Scientist: How does a nanobody grip a surface where a few hydrophobic side chains lie among many acidic ones, which are costly to pull out of water? That is the problem at this site on the ribosome-associated translation inhibitor RaiA, from Gemmatimonadota.

The target is: MDVPPEIAFRGLEPTDALKSRILEGIDDLEEVHSRMVSCRVVVEDTTPGRTSGKVFRVRVDVGIPGNSLVVDWKPETDDDVVDADQAIRNAFSVARRRLRKAGEKTRAGL

The starting nanobody is: QVQLQESGGGLVQAGGSLRLSCAASGNTESIFIMGWYRQAPGKEREFVAAIFRNGYTEYADSVKGRFTISRDNAKNTVYLQMNSLKPEDTAVYYCASTRRKYWGQGTQVTVSS

In silico complex, binder last:
């Protein structure tokens, strides 16, 4: 990846721990697909104004030659609500799996 | 296969400076992100700074403005310039690469008041 990553936090302050988690995630994606062109990560506090807990959304946009891959992770139910660190890990886990599959399709000529 | 070797640690008075080095050898073309982490006695290892192959840098808030990470591609070496050192910076400093998959042995930094 030759382009600087874009890392944004919306509705929360970045912390050293969250920055480190995102860097680990980006590094994991590069390991899976060495031809990654770009990566944009947005962590957002989307907590509805009527709830007492925090609700996080994590978007990972990955550019690869000839295509792009977007993961837009958010909890599916109230029981799946997690902190920002876990939300980041979940989003990158999904992105890693999809990026690996994209690499397999390329080798197979799809 | 990447080997990392830290150097440049030592004892320094508060307000002083040190420059750490991390020399990488082996398959260094596979290294995308290089970073510095530190661990003080009884504490968890914490992020300090990182540099991407393209020169992009990130810093922990506690060191921003005092520490500068840089690299020399010809030498496969990453540096950490540490200025305005405080006793709180006392730790073993580790160089790491590729999701902390490769770690150095660590170099001790001690800042006396």
């Amino acid at each position: 990846m030759d382009v600087p990553p874009e890392i944004a936090f919306r509705g929360l302050e970045p912390t050293d721990a969250l920055k480190s988690r995102i860097l680990e995630g980006i590094d994991d994606l590069e390991e899976v697909h060495s031809r990654m062109v770009s990566c944009r990560v947005v962590v957002e506090d989307t907590t509805p104004g009527r709830t007492s807990g925090k609700v996080f959304r994590v978007r990972v946009d990955v550019g690869i030659p000839g295509n792009s891959l977007v993961v837009d992770w958010k909890p599916e139910t109230d029981d799946d609500v997690v902190d920002a660190d876990q939300a980041i890990r979940n989003a990158f886990s999904v992105a890693r799996r999809r990026l690996r599959k994209a690499g397999e399709k390329t080798r197979a000529g799809l | 296969q990447v080997q990392l070797q830290e150097s440049g640690g030592g004892l320094v008075q508060a307000g002083g400076s040190l420059r750490l080095s991390c020399a990488a050898s082996g398959n260094t073309e596979s290294i995308f992100i290089m970073g510095w982490y530190r661990q003080a006695p009884g504490k968890e290892r914490e992020f300090v700074a990182a540099i991407f192959r393209n020169g992009y840098t990130e810093y922990a808030d506690s060191v921003k403005g005092r520490f500068t990470i840089s690299r020399d591609n010809a030498k496969n070496t990453v540096y950490l310039q540490m200025n305005s050192l405080k006793p709180e910076d006392t730790a073993v400093y580790y160089c790491a690469s590729t999701r902390r998959k490769y770690w150095g042995q660590g170099t001790q930094v001690t800042v006396s008041s």

Colleague: The structures and binding verdicts here are all predictions, with no experiment behind them. Numbering runs sequentially along each chain, without an antibody scheme. Initially, binder Phe52 in CDR2 rests against target Met1, Pro5, Leu23 and Ile26. In CDR3, Arg99, Arg100 and Lys101 form salt bridges with target Asp28, Glu24 and Glu31, respectively. Each candidate edits the parent, meaning the best binder so far.

Scientist: What does Glu58→Asp + Arg100→Gly do?

Colleague: Computed binding goes down sharply. In the parent, Glu58 touches target Leu23 and Arg100 pairs with target Glu24. Aspartate has less reach and glycine has no charge, but the candidate cannot be placed confidently, so neither edit can be singled out.

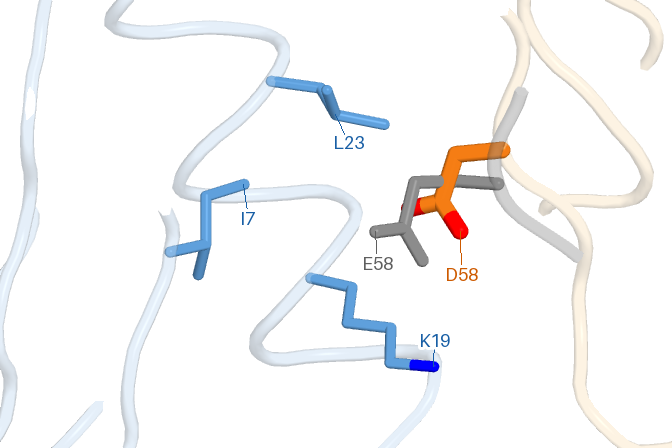
Glu58→Asp near target Ile7, Lys19 and Leu23, with the old side chain gray, the new one orange and target residues blue. Each close-up shows one of several predicted models, with close polar atoms joined by dashes; the text follows the consensus of the predictions, so the two can differ.

Scientist: And Arg99→Tyr + Arg100→Tyr?

Colleague: It ranks far worse. Bulky neutral rings replace the arginines paired with target Asp28 and Glu24. They may fit poorly against this acidic helix, though there is no reliable complex to inspect.

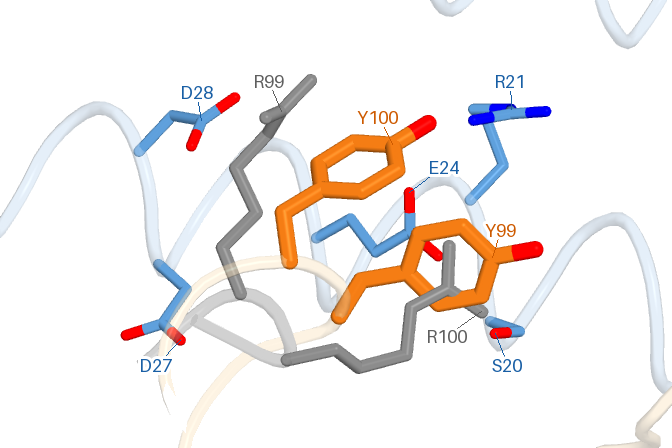
Arg99→Tyr + Arg100→Tyr, laid onto the parent's pose, near target Glu24, Asp27 and Asp28.

Scientist: How about Ile33→Val + Tyr56→Lys?

Colleague: That is expected to hurt badly. The parent's Ile33 lies against target Asp27, and its Tyr56 against target Pro4 and Pro5. Prolines offer lysine no charge partner, which could matter, but the new contacts are uncertain.

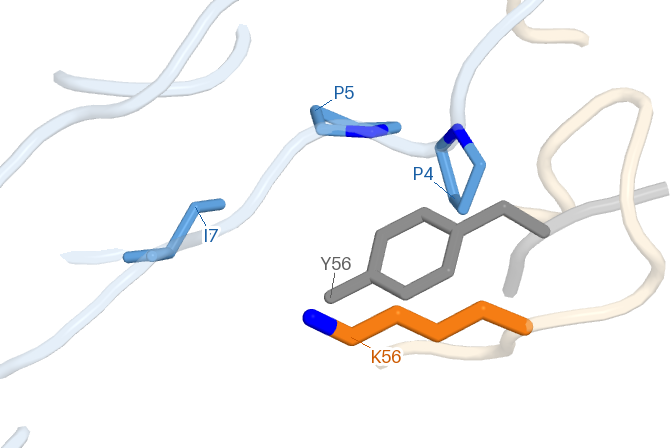
Tyr56→Lys beside target Pro4, Pro5 and Ile7.

Scientist: What about Ile33→Val + Ala50→Pro?

Colleague: This also ranks far worse, with no dependable binding geometry. Binder Ala50 only grazes target Leu23, so its contacts explain little. Proline might distort the strand leading into CDR2, although its effect is not separated from the valine's.

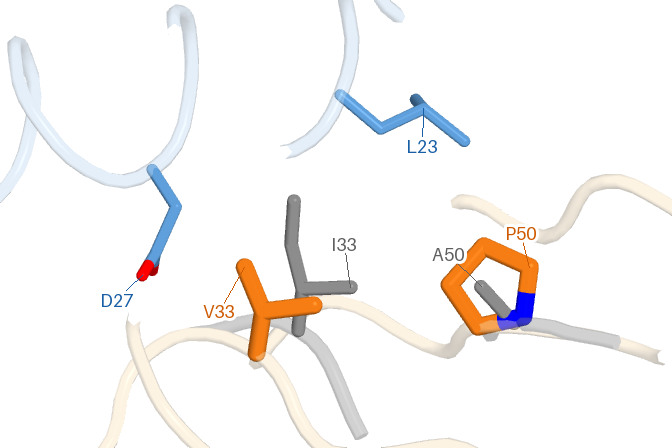
Ile33→Val + Ala50→Pro with target Leu23 and Asp27.

Scientist: What happens with Phe52→Pro + Ser97→Phe?

Colleague: The pair is predicted to diminish binding greatly. It removes the ring spanning the target's hydrophobic patch and adds bulk where binder Ser97 just brushes target Asp27. Either could explain why the model finds no convincing fit.

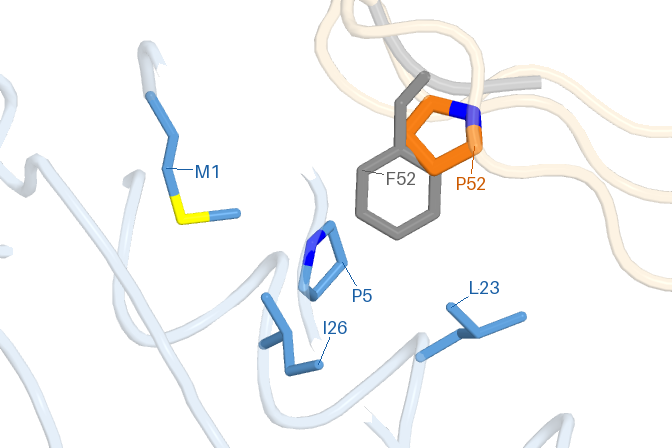
Phe52→Pro among target Met1, Pro5, Leu23 and Ile26.

Scientist: And Tyr56→Val + Thr98→Gln?

Colleague: Computed binding goes down steeply. Binder Tyr56 meets the two target prolines, while Thr98 hardly reaches target Asp27. The longer glutamine may be hard to accommodate, but without a trustworthy pose that remains a guess.

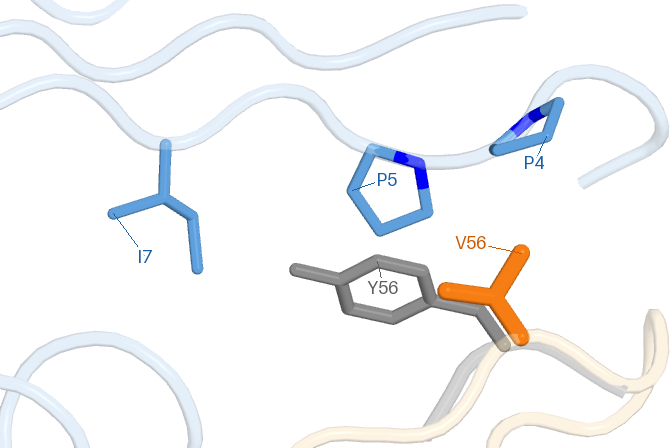
Tyr56→Val near target Pro4, Pro5 and Ile7.

Scientist: How does Tyr56→Gln + Arg99→Leu fare?

Colleague: It ranks far below the parent, and its placement is unresolved. Binder Arg99 sits against target Asp27 and Asp28. Leucine could cover those carboxylates without offering a polar partner, though the glutamine may contribute too.

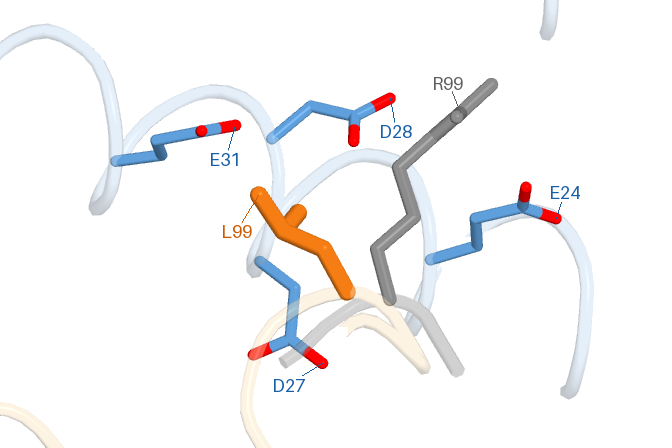
Arg99→Leu near target Glu24, Asp27, Asp28 and Glu31.

Scientist: What of Phe32→Leu + Tyr56→His + Arg99→Tyr?

Colleague: Together they are expected to hurt considerably. All three binder loops change, including CDR1, where Phe32 touches target Met1 and Glu30. No credible complex emerges to show which edit matters.

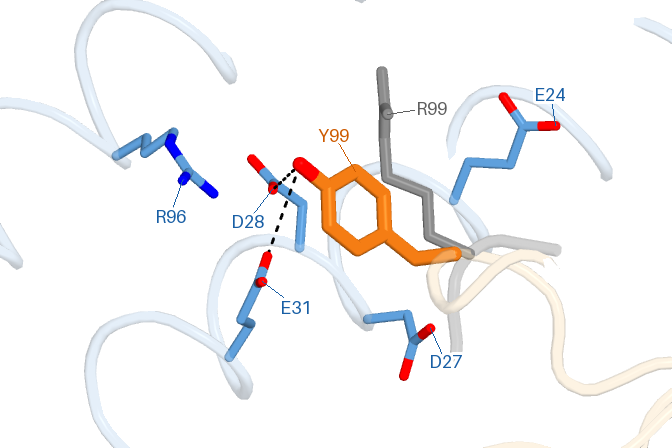
Arg99→Tyr with target Glu24, Asp27, Asp28 and Glu31.

Scientist: And Tyr56→Leu + Glu58→Asp?

Colleague: Computed binding goes far down, leaving the pose uncertain. The original side chains meet target Pro4, Pro5 and Leu23. Both candidates with binder Asp58 fare poorly, suggesting that glutamate's reach is useful, but neither tests it alone.

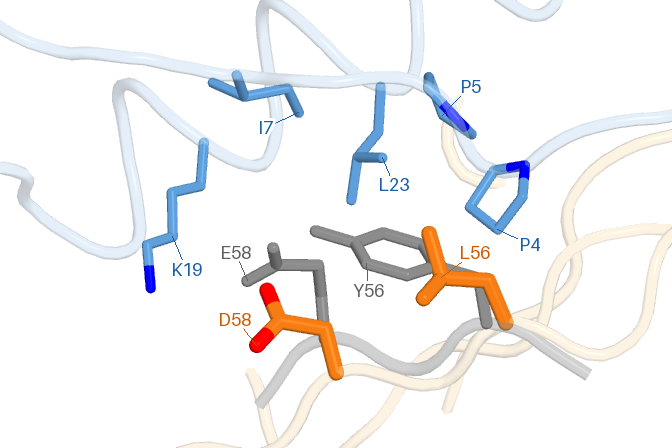
Tyr56→Leu + Glu58→Asp near target Pro4, Pro5, Lys19 and Leu23.

Scientist: What does Phe32→Ile + Arg99→Lys give?

Colleague: It ranks worse. Lysine keeps the charge that pairs with target Asp28, and isoleucine stays hydrophobic where the parent meets target Met1. Even so, no clear pose results, so preserving chemical class is not enough here.

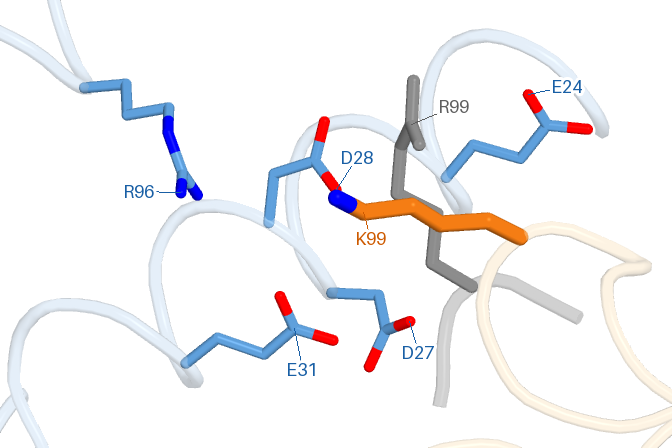
Arg99→Lys near target Glu24, Asp27, Asp28 and Glu31.

Scientist: How about Phe32→Leu + Arg99→Ser?

Colleague: Computed binding goes up, and this becomes the parent. Binder Leu32 keeps contact with target Glu30 but not Met1. Ser99 gives up the salt bridge to target Asp28, retains the backbone hydrogen bond to Asp27 and adds one through its hydroxyl.

Elsewhere, binder Ile33 gains contact with target Ile26, and binder Thr98 with target Leu23, while Arg100 keeps its salt bridge to target Glu24 but loses the packing. Smaller side chains may let the loops settle closer, though the two edits share the credit.

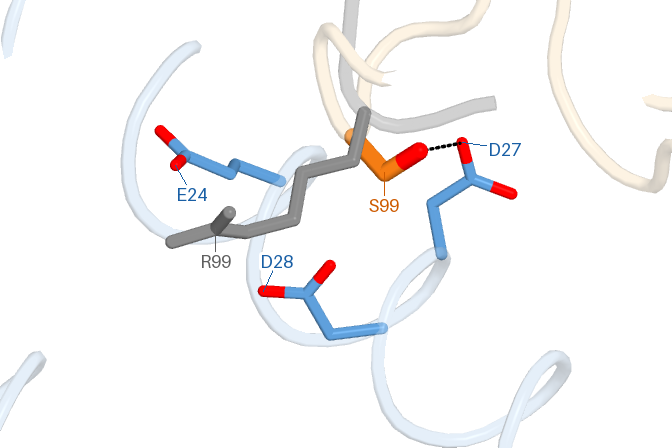
Arg99→Ser beside target Glu24, Asp27 and Asp28.

Scientist: From that parent, what about Ser30→Tyr + Phe52→His + Ser97→Gly?

Colleague: It is predicted to diminish binding severely. The two binder serines only skim target Glu30 and Asp27, whereas Phe52 covers the hydrophobic patch. A more polar histidine plausibly suits that patch less, but no reliable structure confirms this.

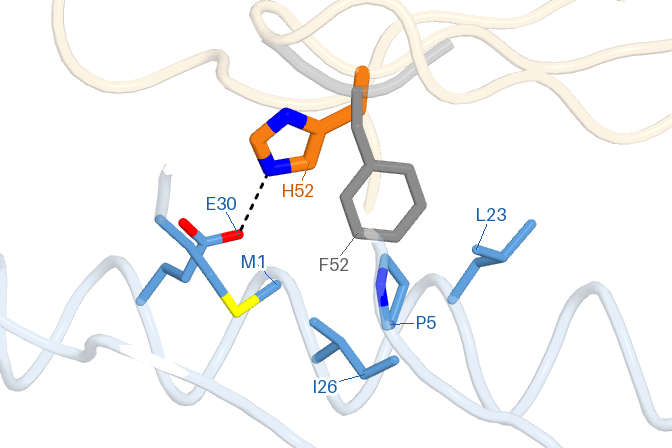
Phe52→His among target Met1, Pro5, Leu23 and Ile26.

Scientist: And Ile33→Val + Arg100→Gly?

Colleague: That is predicted to boost binding greatly, and both edits carry forward. Binder Val33 loses packing against target Leu23 and Ile26, but stays on Asp27 and bonds to it through the backbone. Gly100 drops the salt bridge to target Glu24 and makes no lasting contact. Meanwhile, the binder's Leu32 backbone bonds to target Asp27, its Asn54 bonds to the backbone of target Met1, and its Ser99 touches target Asp28.

Trimming may allow closer seating. Both edits appeared earlier in much poorer candidates, so their value seems to depend on the surrounding sequence.

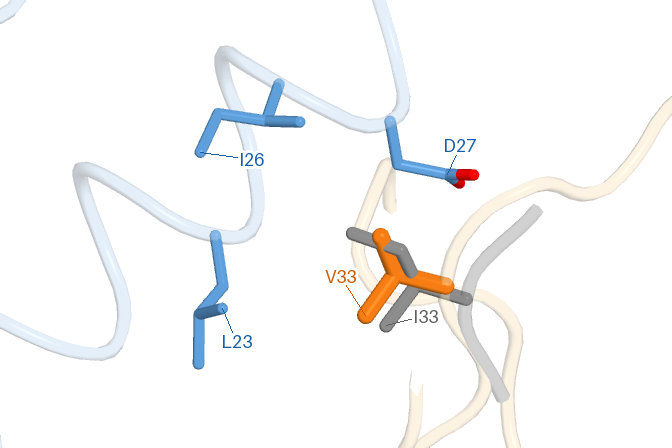
Ile33→Val with target Leu23, Ile26 and Asp27.

Scientist: What happens with Arg53→Thr + Tyr56→Met?

Colleague: It ranks far worse. In the parent, Arg53 forms a salt bridge with target Glu30, and Tyr56 leans on target Pro5. Losing that charge pair is a plausible cause, although the new arrangement is uncertain.

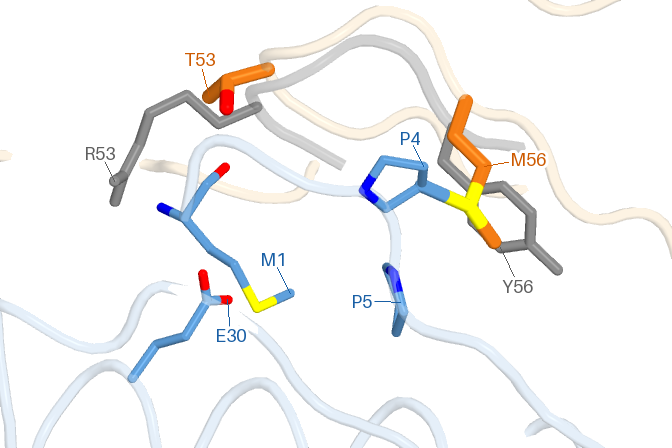
Arg53→Thr + Tyr56→Met near target Met1, Pro4, Pro5 and Glu30.

Scientist: And Arg53→Gly + Thr98→Arg?

Colleague: Computed binding goes down heavily, with no convincing pose. The partner for target Glu30 disappears again. Binder Thr98 also nestles against target Leu23 and bonds to its backbone, in a space that may be too tight for arginine.

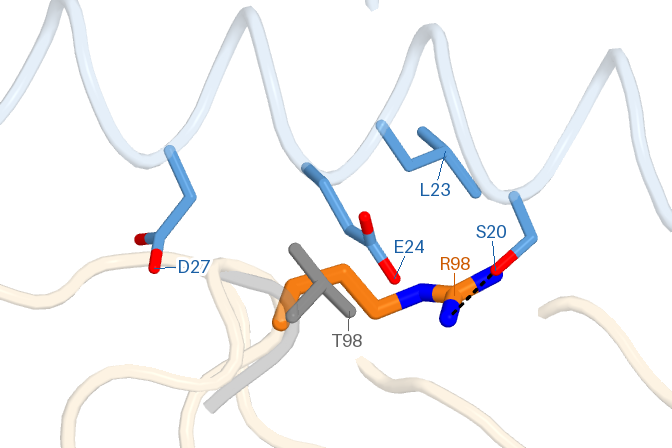
Thr98→Arg near target Ser20, Leu23, Glu24 and Asp27.

Scientist: How does Met34→Val + Thr57→Pro + Thr98→Ala do?

Colleague: It is expected to help, and becomes the parent. Binder Ala98 loses the hydrogen bond to target Leu23 but still touches it, and now rests on target Asp27 with a backbone hydrogen bond. Binder positions 34 and 57 make no steady target contact before or after. Alanine offers the visible explanation, but the others could help by shaping the loops.

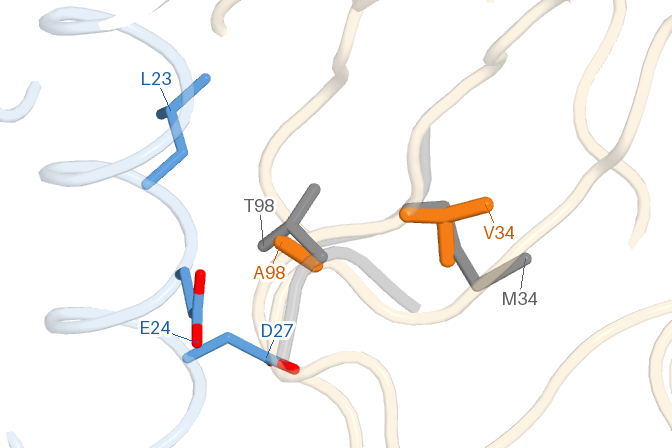
Thr98→Ala + Met34→Val with target Leu23, Glu24 and Asp27.

Scientist: What about Leu32→Thr + Val33→Tyr?

Colleague: That ranks far worse. Both parent residues bond to target Asp27 through their backbones, with Leu32 also touching target Met1 and Glu30, and Val33 touching target Leu23. Tyrosine's bulk might push the loop away, though the candidate cannot be positioned reliably.

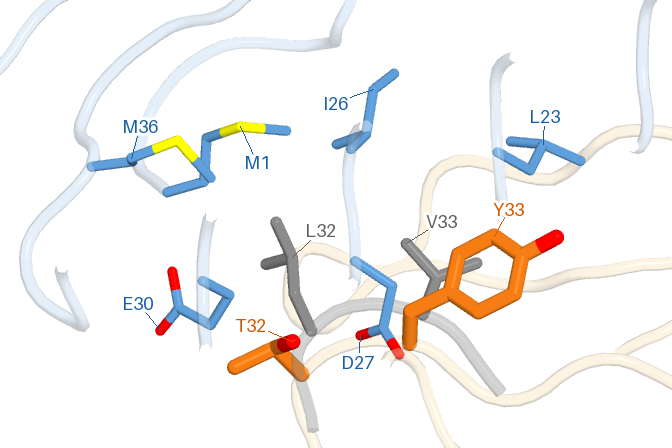
Leu32→Thr + Val33→Tyr, laid onto the parent's pose, near target Met1, Leu23, Asp27 and Glu30.

Scientist: And Ser30→Gly + Tyr56→Ser?

Colleague: Computed binding is about unchanged, so the parent stays. Binder position 30 remains at the fringe. Ser56 keeps contact with target Pro5 but loses Pro4, while binder Lys101 gains packing against target Glu31. The ring at 56 therefore looks dispensable here, which cautions against blaming earlier losses on its removal alone.

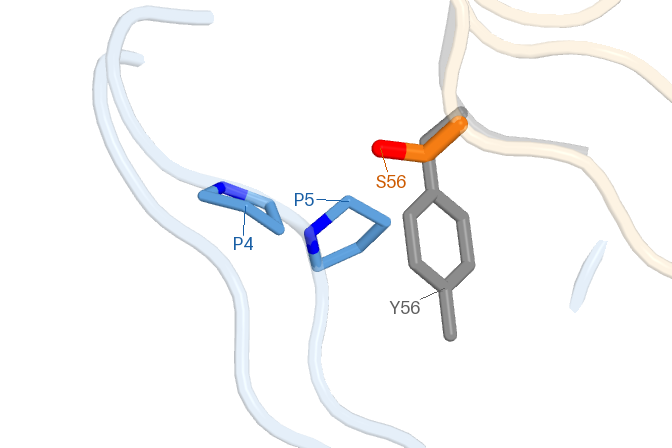
Tyr56→Ser beside target Pro4 and Pro5.

Scientist: Which design ranks best overall?

Colleague: The one carrying Phe32→Leu + Ile33→Val + Met34→Val + Thr57→Pro + Thr98→Ala + Arg99→Ser + Arg100→Gly. It ranks far better than the start, with a confidently predicted interface.

Its sequence is: QVQLQESGGGLVQAGGSLRLSCAASGNTESILVVGWYRQAPGKEREFVAAIFRNGYPEYADSVKGRFTISRDNAKNTVYLQMNSLKPEDTAVYYCASASGKYWGQGTQVTVSS

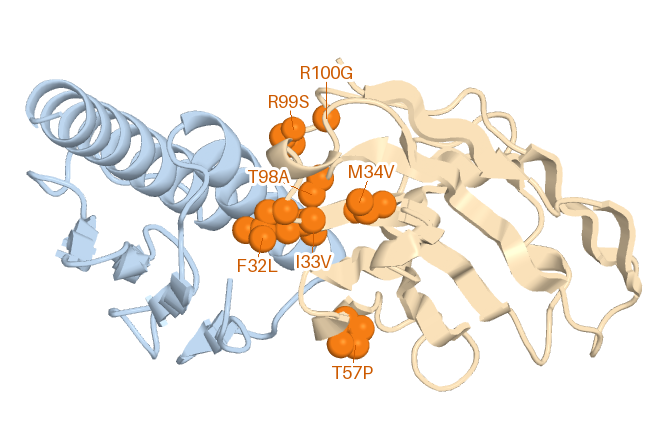
The final complex, with the target pale blue, the binder pale orange and side chains that differ from the start as orange spheres.

Scientist: So what does this target want from a binder?

Colleague: The predictions favor surrounding target Asp27 with hydrogen bonds, from the binder backbone at 32, 33, 98 and 99 and from the Ser99 hydroxyl. These probably replace the water that the carboxylate loses. Modest aliphatic side chains at 32 and 33 and small residues at 98 through 100 go with that arrangement.

They also favor keeping binder Phe52 on the hydrophobic patch, Phe47 and Glu58 against target Leu23, and Asn54 bonded to the backbone of target Met1 and Val3. Charge appears useful in particular places: binder Arg53, Lys101 and Asp61 pair with target Glu30, Glu31 and Lys19, respectively.

Because the edits come in groups, the warnings are tentative. The predictions disfavor bulk at binder 33, 98 and 99, proline at 50, and replacing Phe52 or Arg53. Acidic as this helix is, they prefer a close, hydrogen-bonded CDR3 to one rich in arginine.